# Reshaping an antibody interface against the COP-associated protein

The target was the COP-associated protein of Helicobacter pylori. Its modelled binding site spanned exposed strands, a neighbouring helix and loops, with acidic side chains surrounding a hydrophobic patch.

Target sequence: MKATFQVPSITCNHCVDKIEKFVGEIEGVSFIDVSVEKKSVVVEFDAPATQDLIKEALLDAGQEVV

The binder was an antibody Fv with a heavy chain (HC) and a light chain (LC).

Starting sequences: VH: QVQLQQSGPRLVRPSQTLSLTCAISGDSISSRLVAWSWIRQSPSRGLEWLGRTYYASSWKNDYAVSVKSRITVNPDTSRNQFTLQLNSVTPEDTALYYCARISGSSRDYNGYYWGQGTLVTVSS VL: QSALTQPASVSGSPGQSITISCTGTSSDSLSEYPVTWYQQHPDKAPKVLLYYDSYRASGVSSRFSGSKSGNTASLTISGLQAEDQADYHCSSRLNRNTYVFGGGTKLTVL

This is the structural model for those sequences.
Amino acid sequence: MKATFQVPSITCNHCVDKIEKFVGEIEGVSFIDVSVEKKSVVVEFDAPATQDLIKEALLDAGQEVV
Amino acid sequence: QVQLQQSGPRLVRPSQTLSLTCAISGDSISSRLVAWSWIRQSPSRGLEWLGRTYYASSWKNDYAVSVKSRITVNPDTSRNQFTLQLNSVTPEDTALYYCARISGSSRDYNGYYWGQGTLVTVSS
Amino acid sequence: QSALTQPASVSGSPGQSITISCTGTSSDSLSEYPVTWYQQHPDKAPKVLLYYDSYRASGVSSRFSGSKSGNTASLTISGLQAEDQADYHCSSRLNRNTYVFGGGTKLTVL
């Protein structure tokens, strides 16, 4: 599974490390691409990871998700 | 520091199976957000990605279309190593084979390590 | 599935700047995934030079820079030095399941 999250709150590289840590701890996540330029996070994952769990991790990392 | 140490035979006869091993030190093969990969290099084809194994919630494999019918990449968690098996080899499989650790975090440059390379000749 | 196209060779004199291109063979093949550039000296394994299109790996000189626009990635080496003579490879992913390499570029420093 692959999902793209629009994260307009990404403004600097400090956000990237936190996003990768929080999302990367979700079981089933295998790839993370955080783009400061596109203000997006692309995640590749399988069960038990879900889009909802990934969105919660982004919110917990202090991000706004559309 | 992560190091990858390769081993395996250097000469394989046509139609046999090429088998190589990559031993991992400084990291666990079960680490998340990394892929344990095999890549080969020849003068005619350059660098060619062959496949990977990785752990997410279970062990997963992906293989290049060109070799998908002949390749198996297996993790060995007890020995902290992974293997390449390439069946039914021909002289076109003669190449310098590398194992590599490739990061699943696009911004993590510390996730890229390569083994020393093993030149495998397929000849009768 | 799609290969990445690089020039087979480029050359330059010490102190000059050169650029090596890496172009996806199908439209947008480089727009989705980051490009990694490797430097490879003879008899050595490839070593990461640039990652995420333009970020330098640790210890890499600021003479090396990268960019990506559309379906083309570029590696630029300014102030060429003799030790820059090597093979240069780009790589990326085509999709979730597939990695690809460019054909490689031999850089000669004259």

Numbering runs sequentially along each chain. Residues marked HC or LC belong to the antibody, and all others to the target. Every structure and binding outcome here came from computation, not from experiment.

Initially, HC Gly104 and HC Ser106 in CDR-H3 formed backbone hydrogen bonds with Ile32, while HC Leu33 and LC Arg93 lay against Phe31. Surrounding salt bridges reached Lys2, Glu37, Glu44 and Asp46. Each design was made from the best one so far, called the template.

## Design 1

HC arginine 32 to asparagine (CDR-H1), HC serine 57 to tyrosine (CDR-H2) and HC glycine 104 to valine (CDR-H3) together ranked far lower than the starting template. HC Ser57 had rested against Glu27 and hydrogen-bonded to the Ala47 backbone. A tyrosine ring may not have fitted there, but the complex could not be modelled reliably, and no replacement could be singled out.

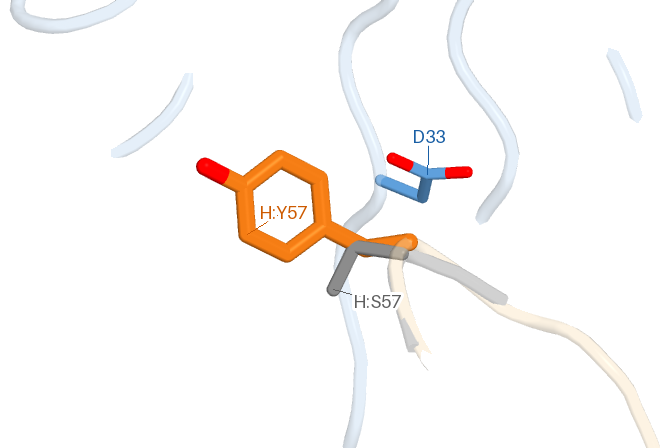
HC serine 57 to tyrosine, with the old binder laid onto the new pose, the old side chain gray, the new one orange and target Asp33 blue. Dashes in these pictures mark polar contacts in a single prediction; the text counts only contacts that most of the models share.

## Design 2

With HC serine 57 to tryptophan alone, predicted binding was far weaker. Again no dependable pose emerged. This time the position was isolated, suggesting that the space by Glu27 and Ala47 suited a small hydrogen-bonding side chain and could not accommodate an indole.

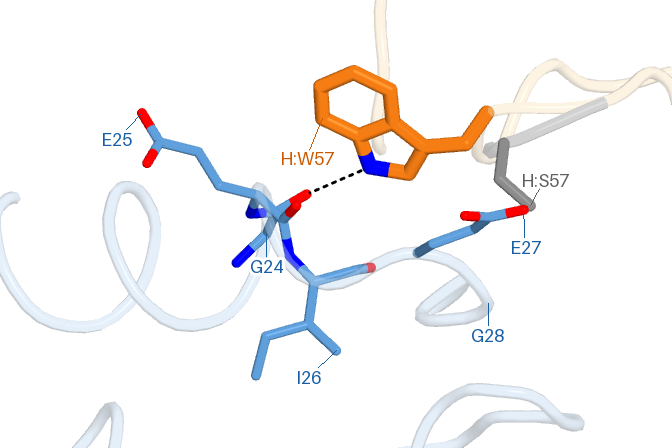
HC serine 57 to tryptophan, with the old binder overlaid on the new pose and target Gly24 through Gly28 shown.

## Design 3

HC serine 57 to threonine, HC glycine 104 to arginine and LC arginine 96 to asparagine (CDR-L3) came out behind in the prediction. HC Thr57 touched Glu27 and Pro48 but lost the Ala47 hydrogen bond, despite retaining a hydroxyl. LC Asn96 gave up the arginine's contacts with Glu44, Phe45 and Asp46. These losses perhaps outweighed the new hold of HC Arg104 on Ser30.

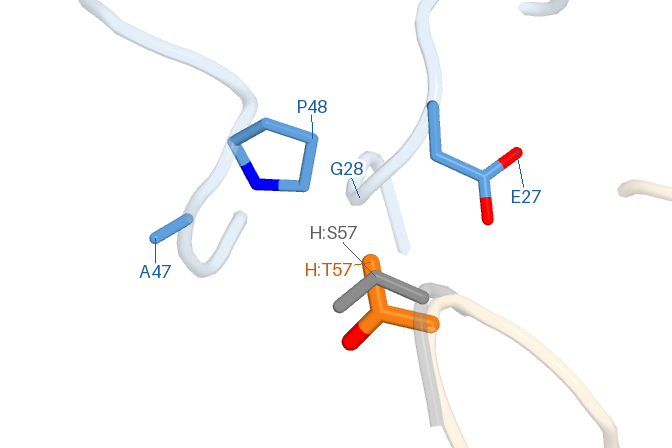
HC serine 57 to threonine, with target Glu27, Ala47 and Pro48.

## Design 4

Combining HC arginine 32 to lysine, HC glycine 104 to leucine and HC tyrosine 109 to proline (CDR-H3) left the ranking about level, and the template stayed. HC Lys32 turned a glancing contact with Glu27 into a salt bridge, and HC Leu104 covered Ser30 and Phe31. HC position 109 made no lasting contact. Lost hydrogen bonds from HC Ser106 to Asp33 and HC Arg107 to Asn13 may have offset the gains.

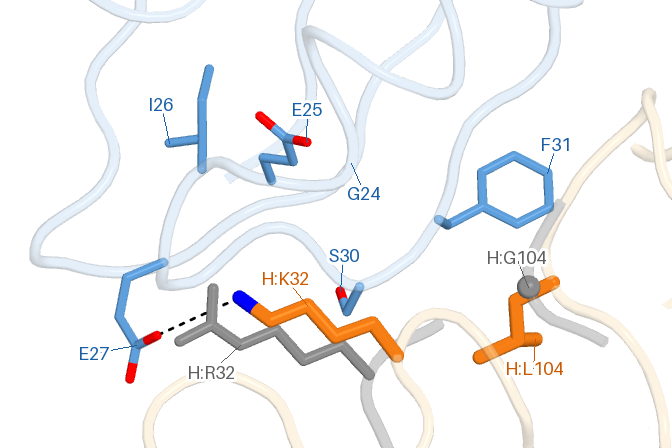
HC arginine 32 to lysine and HC glycine 104 to leucine, with target Glu27, Ser30 and Phe31.

## Design 5

HC arginine 32 to lysine, HC serine 105 to threonine (CDR-H3) and HC tyrosine 109 to glutamate came out far ahead in the prediction, giving a new template. HC Lys32 paired with Glu27 and hydrogen-bonded to the Glu25 backbone. HC Thr105, with its extra methyl, settled against Glu20 and Ile32, which serine had only grazed. HC Glu109 had no stable partner on the target. Firmer contacts in both loops plausibly helped, though the credit could not be divided.

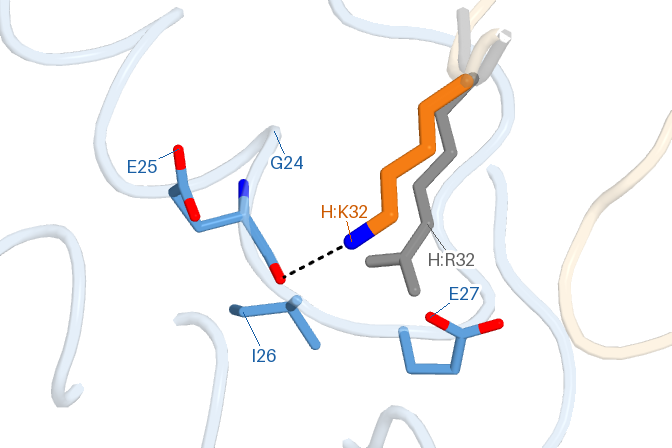
HC arginine 32 to lysine, with target Gly24 through Glu27.

## Design 6

Predicted binding was stronger with HC threonine 105 to arginine and LC arginine 96 to proline, and both were carried forward. HC Arg105 exchanged Ile32 packing for a salt bridge with Glu20 on the helix. LC Pro96 still touched Glu44 but surrendered the bonds to Phe45 and Asp46. Proline restricts backbone motion, so it may have compensated by steadying CDR-L3.

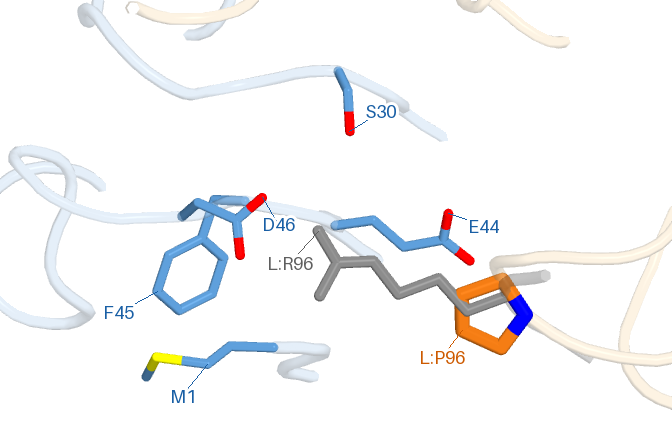
LC arginine 96 to proline, with target Glu44, Phe45 and Asp46.

## Design 7

HC glycine 104 to tyrosine with LC proline 96 to tyrosine was far inferior by the score. HC Tyr104 kept the Ile32 backbone bond and added packing against Ser30 and Phe31. However, LC Tyr96 scarcely reached Glu44, and HC Lys32 lost its salt bridge. Either ring might have shifted the surrounding loops.

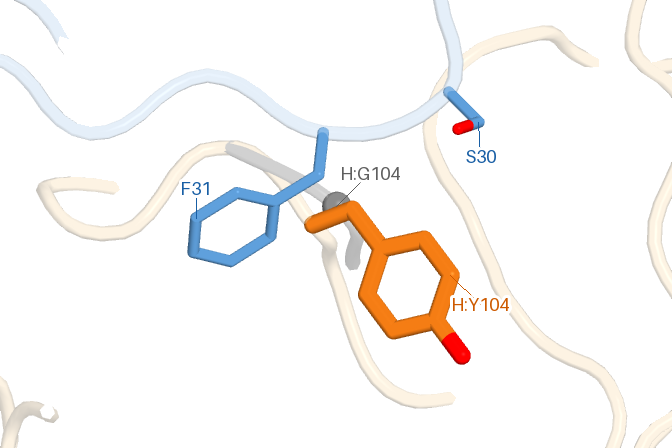
HC glycine 104 to tyrosine, with target Ser30 and Phe31.

## Design 8

The replacement of LC tyrosine 33 to aspartate, in CDR-L1, ranked lower. Tyrosine had hydrogen-bonded to Lys2 and Glu44 while leaning on Phe31. Aspartate held none of these contacts, and neighbouring LC Glu32 lost its bridge to Lys2. The new side chain was probably too short, and its charge unwelcome near Glu44.

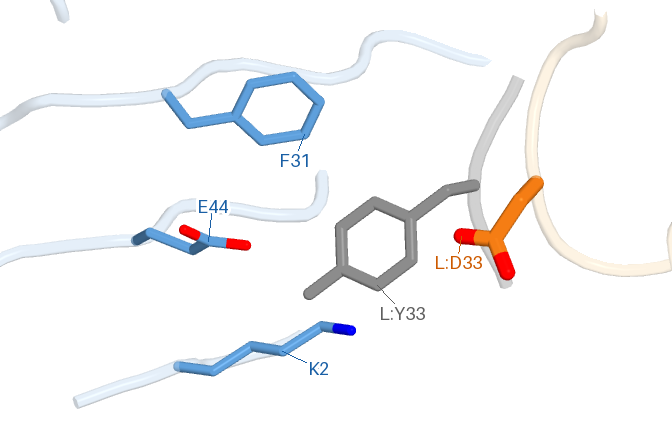
LC tyrosine 33 to aspartate, with target Lys2, Phe31 and Glu44.

## Design 9

Predicted binding hardly changed with HC lysine 60 to arginine (CDR-H2) and HC arginine 105 to threonine, so neither was kept. HC Arg60 preserved the salt bridge to Asp46, while HC Thr105 touched Glu20 without pairing charges. Unless the effects cancelled, either basic residue served at HC position 60, and the Glu20 bridge added little.

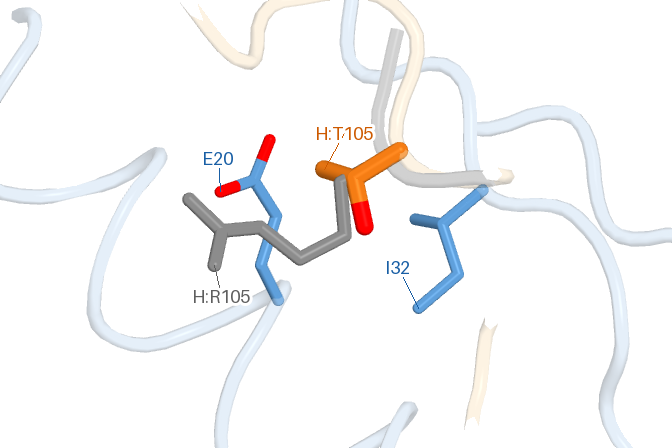
HC arginine 105 to threonine, with target Glu20 and Ile32.

## Design 10

HC tyrosine 55 to histidine (CDR-H2) and LC proline 34 to tyrosine (CDR-L1) fell behind in the prediction. HC His55 lost a marginal contact with Glu27. LC Tyr34 reached Phe31, whereas proline had only brushed Asp33. Meanwhile HC Ser106 left Phe31 and LC Glu32 lost its Lys2 salt bridge, so the added packing may have come at its neighbours' expense.

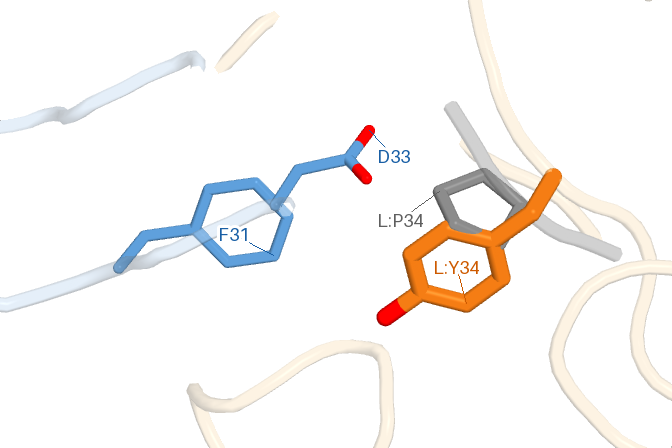
LC proline 34 to tyrosine, with target Phe31 and Asp33.

## Design 11

Changing HC serine 106 to phenylalanine weakened predicted binding. The backbone pairing with Ile32 survived, and the ring lay along Phe31, Ile32 and Asp33. Gone were the serine hydroxyl's hydrogen bonds to Asp33 and the Ile32 backbone. Extra hydrophobic surface apparently could not substitute for that polar fit.

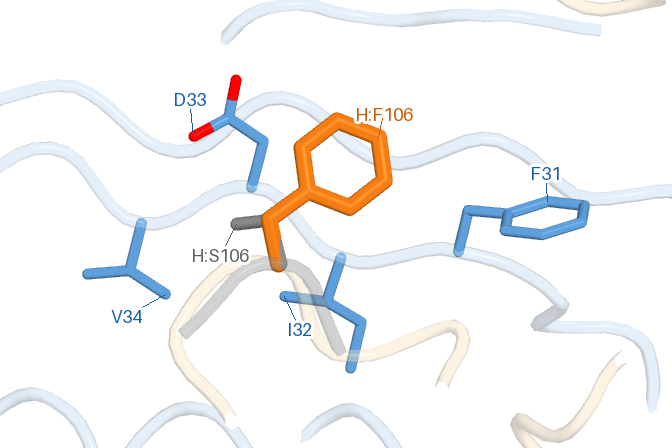
HC serine 106 to phenylalanine, with target Phe31 through Val34.

## Design 12

The design with HC alanine 56 to serine (CDR-H2) and LC proline 96 to glycine ranked far lower. HC Ser56 stayed against Gly28 and gained a hydrogen bond to Asp46, but LC Gly96 nearly lost touch with Glu44. HC Lys32 also lost its bonds to Glu25 and Glu27. Glycine may have loosened CDR-L3, although its effect was not isolated.

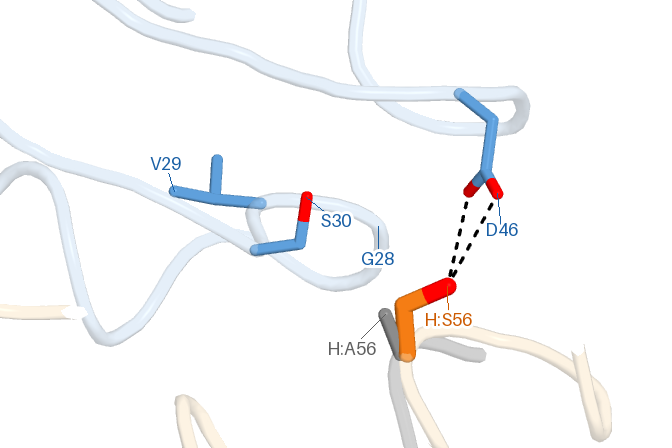
HC alanine 56 to serine, with target Gly28, Ser30 and Asp46.

## Design 13

HC arginine 105 to glutamine roughly tied with the template and was not adopted. Glutamine remained against Glu20 without a salt bridge. As in design 9, the charge seemed dispensable, which hinted that the gain in design 6 owed more to LC Pro96.

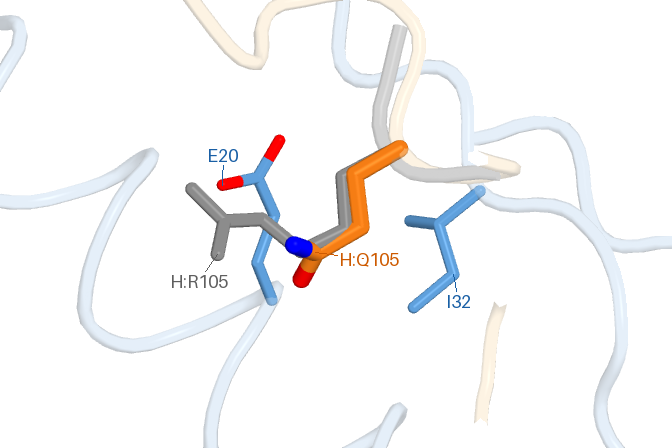
HC arginine 105 to glutamine, with target Glu20 and Ile32.

## Design 14

Predicted binding was far weaker after HC serine 57 to leucine and LC arginine 93 to tryptophan (CDR-L3). The pose was too uncertain for new contacts to be read. Leucine lacked the hydroxyl suited to the Ala47 backbone, and tryptophan lacked the charge that had paired with Glu44, so either could have been responsible.

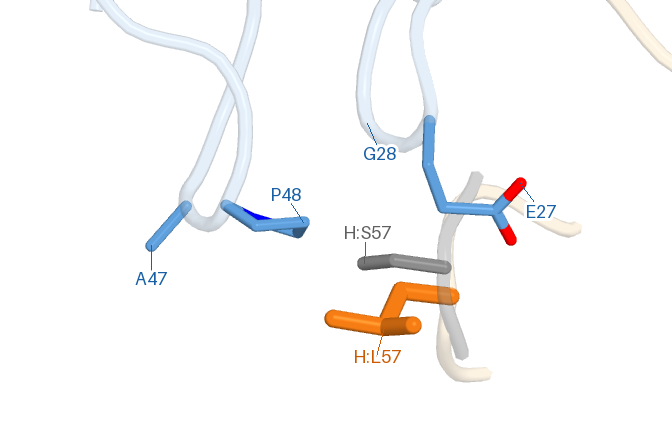
HC serine 57 to leucine, with target Glu27, Ala47 and Pro48.

## Design 15

On its own, HC lysine 60 to histidine was inferior by the score. Histidine still touched Asp46, but the salt bridge disappeared. It is shorter than lysine or arginine and mostly uncharged at neutral pH, which suggested that this position needed a positive charge with reach.

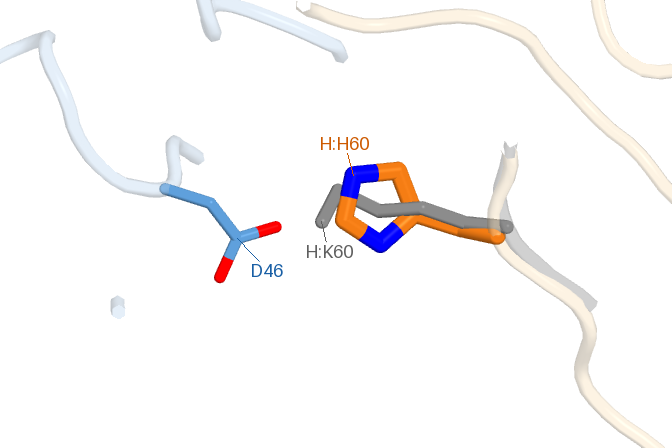
HC lysine 60 to histidine, with target Asp46.

## Design 16

HC glycine 104 to leucine ranked slightly higher and became the template. Leucine retained the backbone bond to Ile32 and added packing on Ser30 and Phe31, where glycine offered no side chain. LC Tyr33 lost its contacts with Phe31 and Glu44, a trade that may explain the small margin.

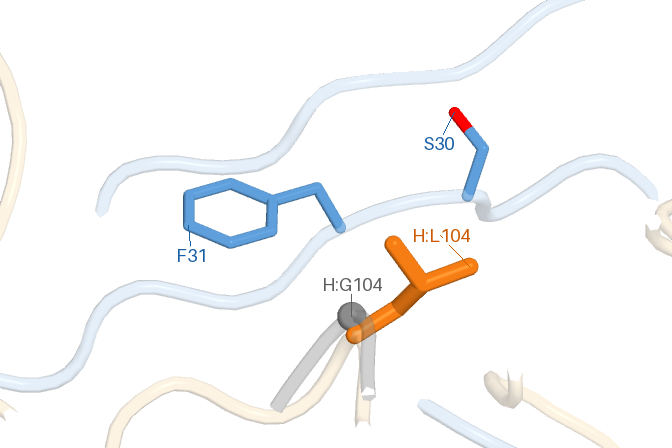
HC glycine 104 to leucine, with target Ser30 and Phe31.

## Design 17

LC tyrosine 55 to histidine (CDR-L2) with LC proline 96 to isoleucine came out behind in the prediction. The shorter LC His55 lost tyrosine's hydrogen bond to Glu37. LC Ile96 kept contact with Glu44 and also reached Lys2. The missing bond, the loss of proline's rigidity, or both could have outweighed that addition.

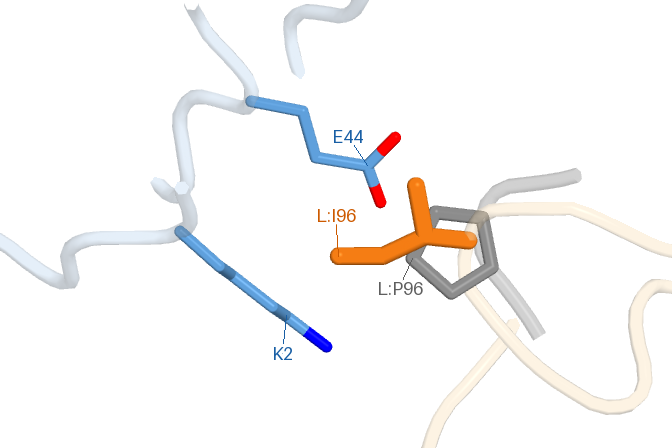
LC proline 96 to isoleucine, with target Lys2 and Glu44.

## Design 18

Together, HC lysine 60 to arginine, HC leucine 104 to methionine and LC proline 96 to glycine ranked far lower. HC Arg60 maintained the Asp46 bridge, but HC Met104 no longer covered Phe31, and LC Gly96 left Glu44. The same glycine had accompanied a large drop in design 12, making it a suspect without settling the cause.

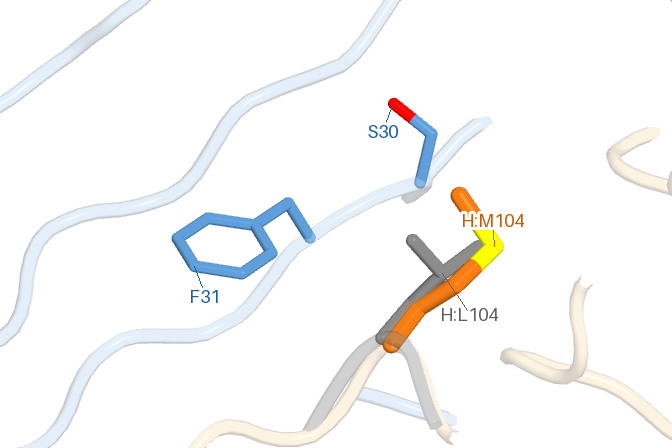
HC leucine 104 to methionine, with target Ser30 and Phe31.

## The best design and what the predictions favored

Design 16 was the overall best, with a confidently modelled interface and far stronger predicted binding than the start. It differed from the start at HC Lys32, HC Leu104, HC Arg105, HC Glu109 and LC Pro96.

Final sequences: VH: QVQLQQSGPRLVRPSQTLSLTCAISGDSISSKLVAWSWIRQSPSRGLEWLGRTYYASSWKNDYAVSVKSRITVNPDTSRNQFTLQLNSVTPEDTALYYCARISLRSRDENGYYWGQGTLVTVSS VL: QSALTQPASVSGSPGQSITISCTGTSSDSLSEYPVTWYQQHPDKAPKVLLYYDSYRASGVSSRFSGSKSGNTASLTISGLQAEDQADYHCSSRLNPNTYVFGGGTKLTVL

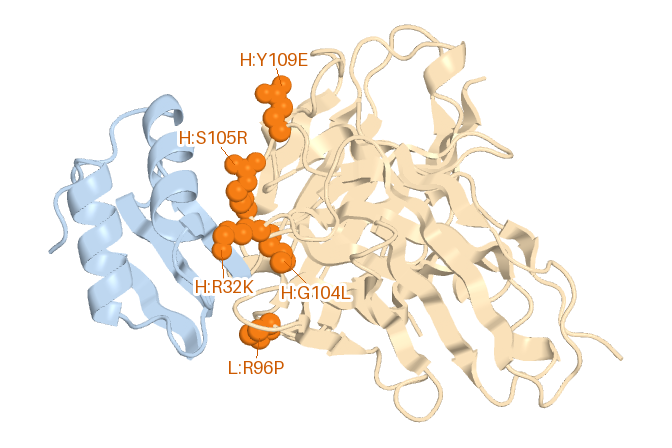
The final complex, with the target pale blue, the binder pale orange and side chains that differ from the start as orange spheres.

At the centre, the predictions favored a CDR-H3 backbone paired with Ile32, with a small hydroxyl side chain at HC position 106. Leucine at HC position 104 offered a slight benefit over Ser30 and Phe31. HC position 105 accepted several side chains that packed against Glu20, charged or not.

Around the acidic rim, they favored long, positive side chains: HC Lys32 at Glu27, HC Lys60 at Asp46 and LC Arg93 at Glu44, although only HC Lys60 was tested alone. Tyrosine was preferred to aspartate at LC position 33. Support for LC Pro96 against Glu44 and LC Tyr55 at Glu37 came from combined replacements.

The predictions argued against bulk at HC position 57, an aromatic ring at HC position 106, losing the charge at HC position 60 and, less certainly, giving up proline at LC position 96.